The target is YtxJ, a bacillithiol system redox-active protein from Acidobacteriota. Its sequence is: MRITDVESFEELASRSQDAPVVVFKHSTTCPISAAAYEEMSRFDGEVALVEVQRALSLSKAIERKTGVPHESPQVLVLRKGKVVWDASHWKVKADAVQQAVKNADDSGPGQ

The binder is a nanobody (VHH) of 123 residues, which starts as: DVQLVESGGGLVQPGGSLRLSCAASGRTFSLNGMGWFRQAPGKEREFIGAIVWSIDHTYYALSEYGRFTISRDNSKNTLYLQMNSLRPEDTAVYYCAATTNVVKSKAKYYDYWGQGTLVTVSS

The two are predicted to dock like this:
Amino acid sequence: MRITDVESFEELASRSQDAPVVVFKHSTTCPISAAAYEEMSRFDGEVALVEVQRALSLSKAIERKTGVPHESPQVLVLRKGKVVWDASHWKVKADAVQQAVKNADDSGPGQ
Amino acid sequence: DVQLVESGGGLVQPGGSLRLSCAASGRTFSLNGMGWFRQAPGKEREFIGAIVWSIDHTYYALSEYGRFTISRDNSKNTLYLQMNSLRPEDTAVYYCAATTNVVKSKAKYYDYWGQGTLVTVSS
């Protein structure tokens, strides 16, 4: 799902109360983003896509709301309204994202 | 609201070539990419490759060894699969698929599917 506004991000953060949410930010003009996209294409799970060059105000709002410095490409894993894991550039790997989602799922109310 | 129609399948001898086409129609402006899958009898659908339209990037399944090439026309309404050096194990129904979200290597993430076109590789 491609998202372009703060309201859509806030809805994703709300959904993260029930299960981990993955947000993938990338630039359509950066070759490093193509490599990250290939990794995310292999990740088994839904991904909310932010195209940074078309959603600059959203990228700034995400940084303000989460406290995670903006990068592109960047993956954020949300759980219970907070970023519990992030990676950027060459650290965006399908298996790392898969593990982060698994870890975030294990952090239920009794943790 | 997107229709995909494959064509170009048929019977071909081992070592031969085929070019499959997929014509997209309807609300194609919402598409983020298109890809090819195949399904041999008794097997799950297998990802071949896809084009991500927003970054104009083509990628292939890790098991692909360069015999297949994916391309599109300038209008982005037609996707092609060029298959060279065909082998009997390439016999399958070939599917075109499209998505409005992140382009994925798994079939369950594709919103639209063609009817499939049969490719038979036999001497």

The site centres on a target helix that presents A34, Y37, E38, M40, S41 and R42, followed by a loop from F43 to V47. Nearby lie the strand residues F24, H26, L49 and E51, along with T28, R54 and the N-terminal M1 and R2. Numbering is sequential along each chain and follows no antibody scheme. Every structure and effect described here comes from a prediction model, with no binding measured.

At the start, the binder's CDR2 rests mainly on the helix, its CDR3 runs along the helix and the following loop, and its CDR1 reaches target R2. Each design adds edits to the current lead, initially this starting nanobody, and they carry forward only if the design improves on it.

The first design combines T58→D in CDR2 with V102→I in CDR3, and the pair is predicted to be harmless but no help. Binder T58 only grazes target E38, and aspartate finds no lasting partner. Isoleucine at 102 keeps target Y37 and V47 while trading L49 for F24 and M40. The pose shifts, and binder I55 and Y59 lose some helix packing, so gains and losses may cancel. The starting sequence remains the current lead.

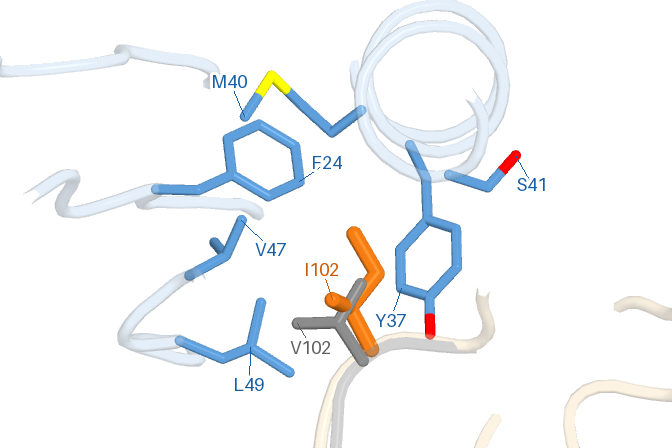
V102→I beside target F24, Y37, M40 and V47, with the old side chain in gray, the new one in orange and target residues in blue. In every panel, a dashed line is a polar contact in that particular model; the text follows the consensus of the predictions, so the two can differ.

With V52→A in CDR2 and S105→R in CDR3, the modelled interaction gets stronger. Alanine still sits against target Y37. Binder S105 bonds to the backbone of target S41, whereas arginine hydrogen-bonds to S41, leans on R42 and forms a salt bridge with E38. That bridge plausibly outweighs the nearby positive charge of target R42, although either edit could be responsible. Both enter the current lead.

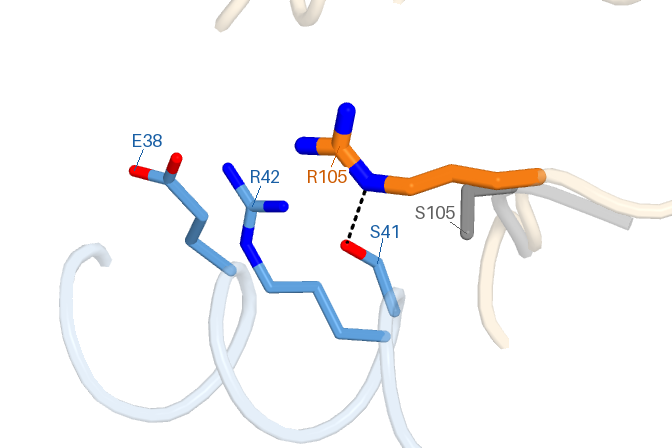
S105→R with target E38, S41 and R42.

Next come S54→Y in CDR2 and V103→L in CDR3, which together are predicted to be harmful. Where serine makes only glancing contact, tyrosine hydrogen-bonds to target H26 and lies against H26, T28 and E51. Leucine repeats valine's contacts with target Y37. However, binder I55 leaves target Y37 for R54, and binder Y59 stops packing against E38. The added bulk may disturb how CDR2 sits on the helix.

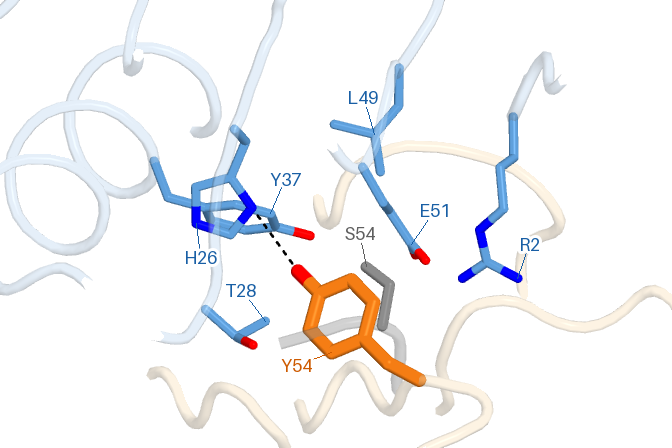
S54→Y near target H26, T28 and E51, with the old binder laid onto the new pose.

The CDR2 edits A52→W and Y59→K weaken the modelled interaction. Tryptophan touches target Y37, as alanine already does. Lysine gives up the tyrosine's hold on target Y37 and E38, with no steady contact in return, and binder R105 loses its salt bridge. A positive residue placed near an acid does not necessarily pair with it.

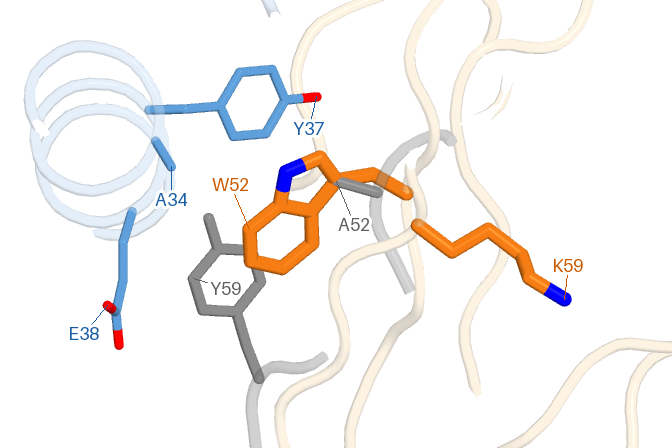
A52→W and Y59→K with target A34, Y37 and E38.

Pairing W53→F in CDR2 with N101→G in CDR3 is predicted to be helpful. Neither aromatic residue at 53 has a steady target contact. Glycine drops the asparagine's hydrogen bonds to the backbone of target M1 and V47, and binder K108 loses its salt bridge to D44. The contacts do not explain the gain, though glycine may let the loop settle more easily. This design becomes the current lead.

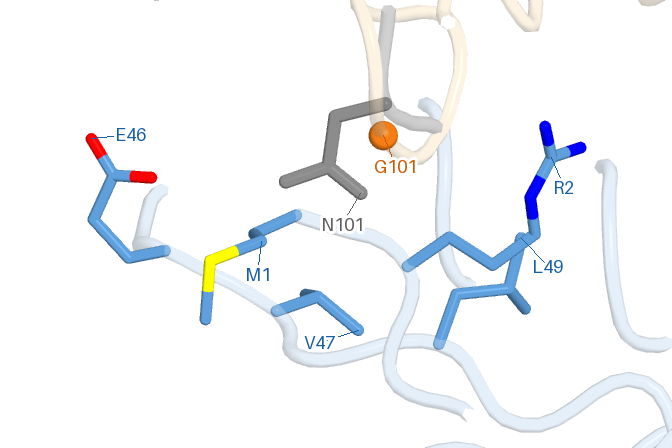
N101→G near target M1, R2 and V47.

When N32→D in CDR1 accompanies V103→W, the modelled interaction gets much weaker. The binder can no longer be placed reliably, so only the old contacts offer clues. Binder N32 hydrogen-bonds to target R2, and V103 lies against Y37 while bonding to it through the backbone. Tryptophan may be too large for that close approach, and aspartate may be repelled by target E51.

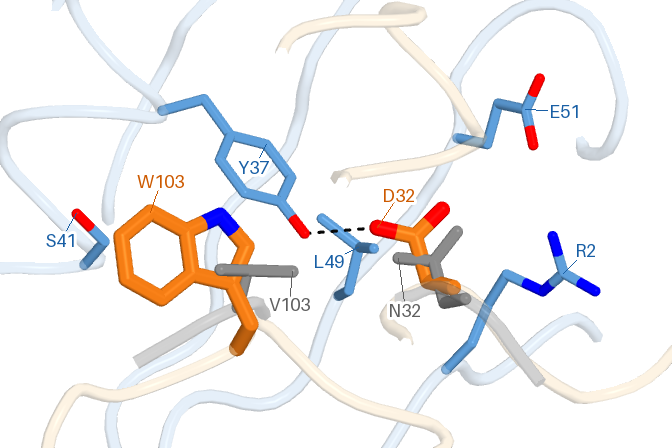
N32→D and V103→W with target R2, Y37 and E51.

The CDR3 edits K104→T and Y109→D are predicted to be very harmful, leaving no dependable pose. In the current lead, K104 hydrogen-bonds to the backbone of target M40, F43 and G45, a good setting for an amine because carbonyl oxygens are exposed where a helix ends. Threonine is probably too short to reach them. Binder Y109 covers target D44, G45 and E46, so aspartate would replace a packed ring with a negative charge beside two acids.

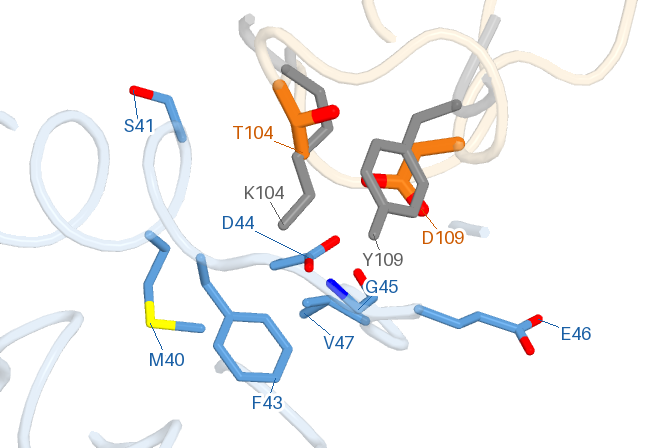
K104→T and Y109→D with target M40 and the loop from F43 to V47.

A design carrying S54→R and G101→A gives a weaker modelled interaction. The binder's new arginine forms a salt bridge with target E51, which serine only brushes, but it also approaches the target's positive R2 and R54. Alanine at 101 makes as little contact as glycine. Charge repulsion or a less flexible CDR3 could account for the loss.

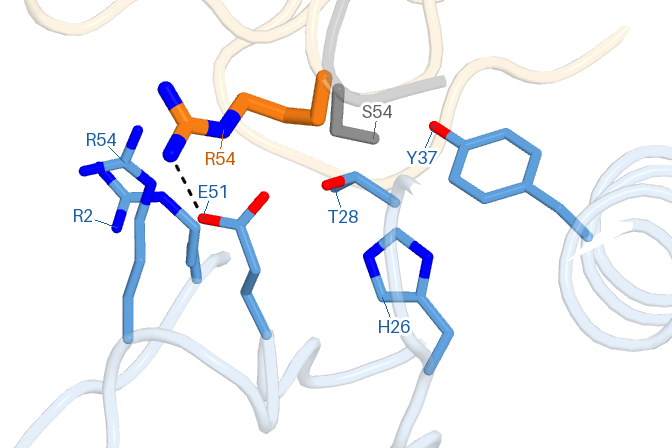
Binder S54→R among the target's R2, H26, E51 and R54.

With V103→E and R105→P, the predicted interaction weakens sharply and the pose becomes uncertain. Glutamate puts a charge where valine meets the ring of target Y37. Proline removes the arginine that engages target S41 and R42, and it also restricts the backbone and lacks an amide hydrogen. Either could unseat this part of CDR3.

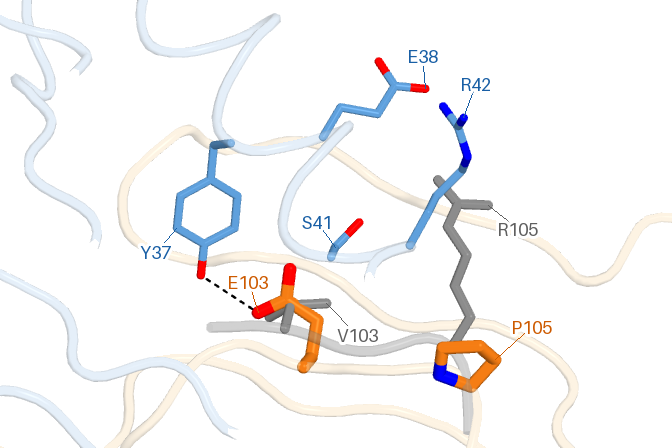
V103→E and R105→P with target Y37, E38, S41 and R42.

Combining N32→D with R105→S is predicted to be harmful. Residue 32 switches its hydrogen bond from target R2 to Y37, while serine keeps neither of the arginine's contacts with S41 and R42. Binder V103 also stops packing against target Y37. The result fits a preference for arginine at 105, without separating that from the effect of aspartate.

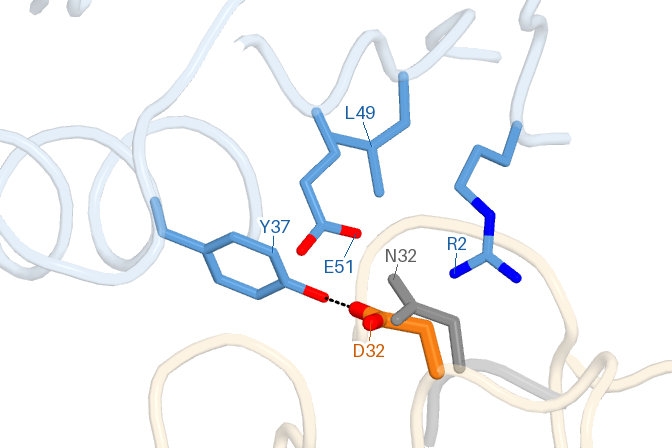
N32→D with target R2, Y37, L49 and E51.

Two tyrosines, V102→Y and R105→Y, make the modelled interaction weaker. The ring at 102 keeps target Y37, M40 and V47, adds F24 and S41, and loses L49. The ring at 105 hydrogen-bonds to target E38 and rests on S41 and R42. These contacts look reasonable and do not explain the decline, a reminder that touching more of the target need not mean a better fit.

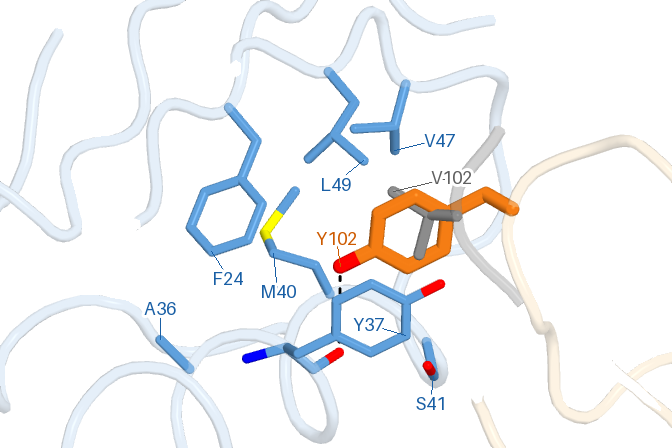
V102→Y among target F24, Y37, M40, V47 and L49.

For V102→W with K104→F, the prediction is severe harm, and no trustworthy pose emerges. Binder V102 occupies a hydrophobic patch formed by target Y37, M40, V47 and L49, which tryptophan may overfill. Phenylalanine's side chain cannot supply any of lysine's hydrogen bonds to the target backbone.

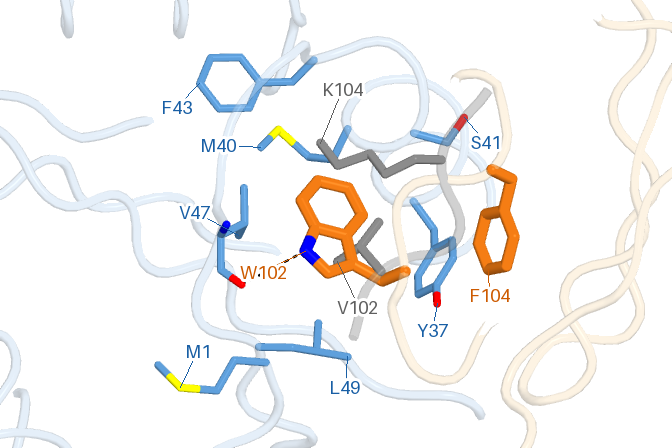
V102→W and K104→F with target Y37, M40, F43, V47 and L49.

The next design carries N32→R and V103→G, and the modelled interaction gets much stronger. Arginine replaces the hydrogen bond to target R2 with packing and reaches E51 to form a salt bridge, despite the like charges of target R2 and R54. Glycine gives up valine's packing but keeps the backbone hydrogen bond to target Y37. Meanwhile, binder S54 gains a hydrogen bond to target H26, and binder I55 settles against H26 and T28. The new charge pair and the reduced bulk may both help seat the binder. Both edits pass into the current lead.

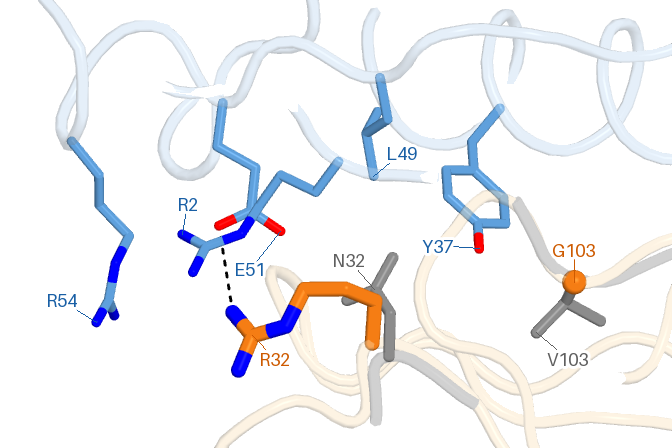
N32→R and V103→G with target R2, Y37, E51 and R54.

Against this lead, A52→I with R105→S is predicted to be very harmful, with no reliable placement. Serine cannot maintain the salt bridge that arginine now makes with target E38, and isoleucine may crowd Y37 where alanine fits. The starting nanobody does dock with valine and serine at these positions, so tolerance may depend on the rest of the sequence.

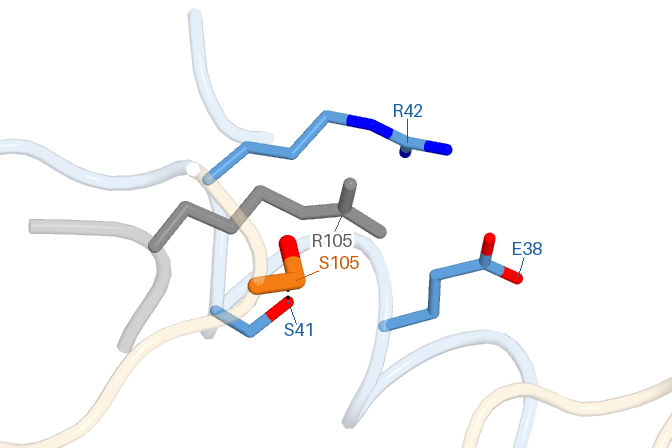
R105→S with target E38, S41 and R42.

After G101→D and K108→G in CDR3, the modelled interaction is far weaker and the pose is unresolved. Binder G101 only skims target M1, R2, Y37 and L49, and K108 hardly meets D44, so lost contacts explain little. Aspartate may be costly to enclose at the interface, or either edit may alter the loop's shape.

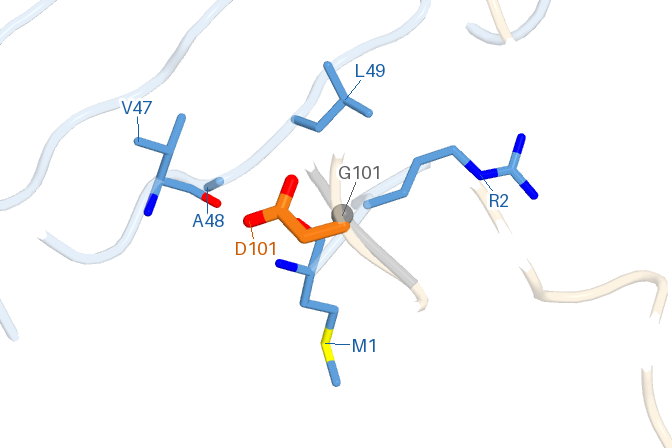
G101→D near target M1, R2, V47 and L49, with the variant laid onto the earlier design's pose.

Introducing R32→D and A52→V greatly weakens the predicted interaction, and the binder finds no convincing position. Reversing the charge at 32 would turn attraction to target E51 into repulsion. Valine at 52 contacts target Y37 in the starting design, which makes the charge reversal the likelier cause, though the pair cannot prove it.

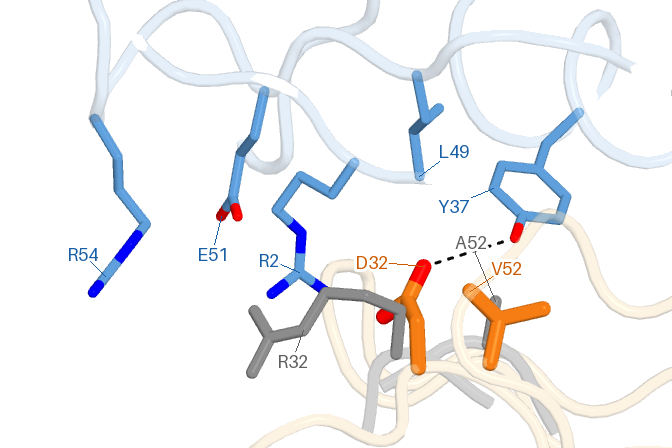
R32→D and A52→V with target R2, Y37, E51 and R54.

The pairing of R32→H with the CDR2 edit H57→K is predicted to do great harm, leaving no firm pose to inspect. Histidine is shorter than arginine and mostly neutral, so it is a poor substitute in the salt bridge to target E51. Binder H57 lies against target A34 and E38 and hydrogen-bonds to E38, an arrangement a flexible lysine may not reproduce despite its complementary charge.

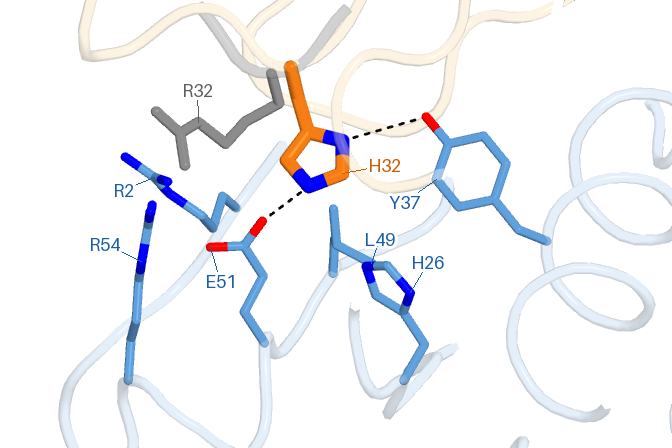
R32→H with target R2, H26, E51 and R54.

With S54→L and H57→Y, the modelled interaction gets much weaker, and the docking is unreliable. Leucine has no hydroxyl to continue the serine's hydrogen bond to target H26. Tyrosine needs more room than histidine beside target A34 and E38. Both add bulk to a CDR2 that may already fit closely.

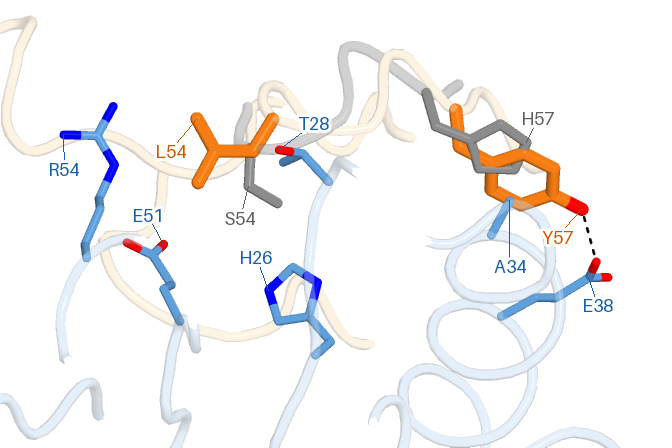
S54→L and H57→Y with target H26, T28, A34 and E38.

Two aspartates, R32→D and Y109→D, are predicted to be highly harmful and yield no credible pose. One removes the salt-bridge partner of target E51. The other removes the tyrosine that hydrogen-bonds to target D44 and G45 and lies against G45 and E46. Each would face an acidic part of the target, so repulsion probably adds to the lost contacts.

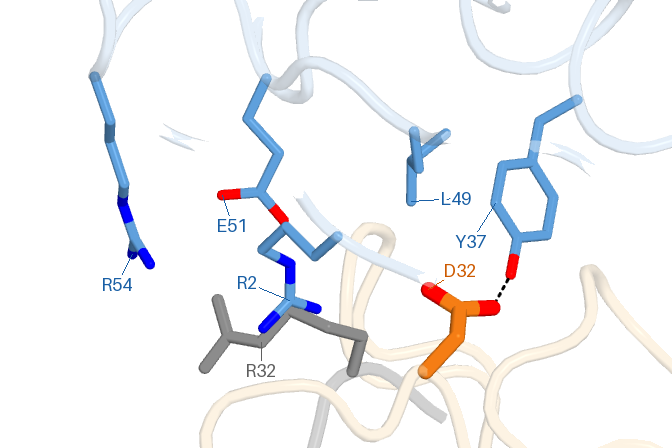
R32→D with target R2, Y37, E51 and R54.

The best design overall is the lead established by N32→R and V103→G, which also carries V52→A, W53→F, N101→G and S105→R. Its modelled interaction is far stronger than that of the start, and its interface is predicted with confidence. Its sequence is: DVQLVESGGGLVQPGGSLRLSCAASGRTFSLRGMGWFRQAPGKEREFIGAIAFSIDHTYYALSEYGRFTISRDNSKNTLYLQMNSLRPEDTAVYYCAATTGVGKRKAKYYDYWGQGTLVTVSS

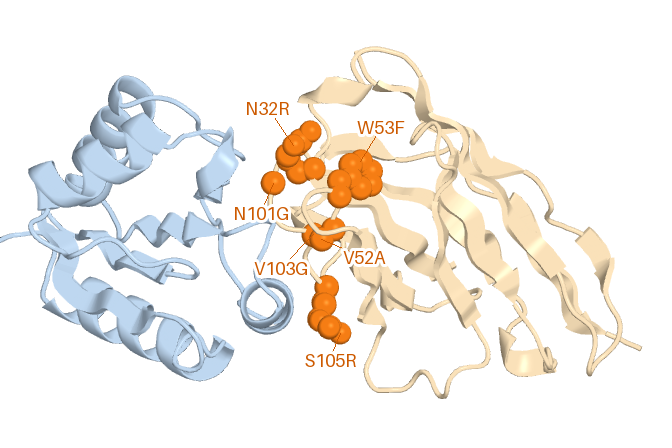
The whole final complex, with the target in pale blue, the binder in pale orange and side chains that differ from the start as orange spheres.

Because the edits come in pairs, the preferences at single positions are inferences. The predictions favor a binder that meets the target's acids with long, positive side chains: R32 for target E51, R105 for target E38 and the unedited K106 for target D44. In CDR3, they also favor a modest hydrophobic residue at 102, valine or perhaps isoleucine, for the patch around target Y37, M40 and V47. Lysine at 104 suits the backbone at the end of the target helix, and tyrosine at 109 suits the loop beyond it.

Around these anchors, the predictions favor small binder residues: alanine at 52, serine at 54 for its bond to target H26, and glycine at 101 and 103. Binder I55, H57 and Y59 supply aliphatic and ring packing along the helix. The predictions disfavor acids at binder positions 32, 101, 103 and 109, bulky replacements at 52, 54, 102 and 103, and the loss of R32, H57, Y59, K104 or R105. In the model, this target rewards well-placed positive charges on loops slim enough to lie close to it.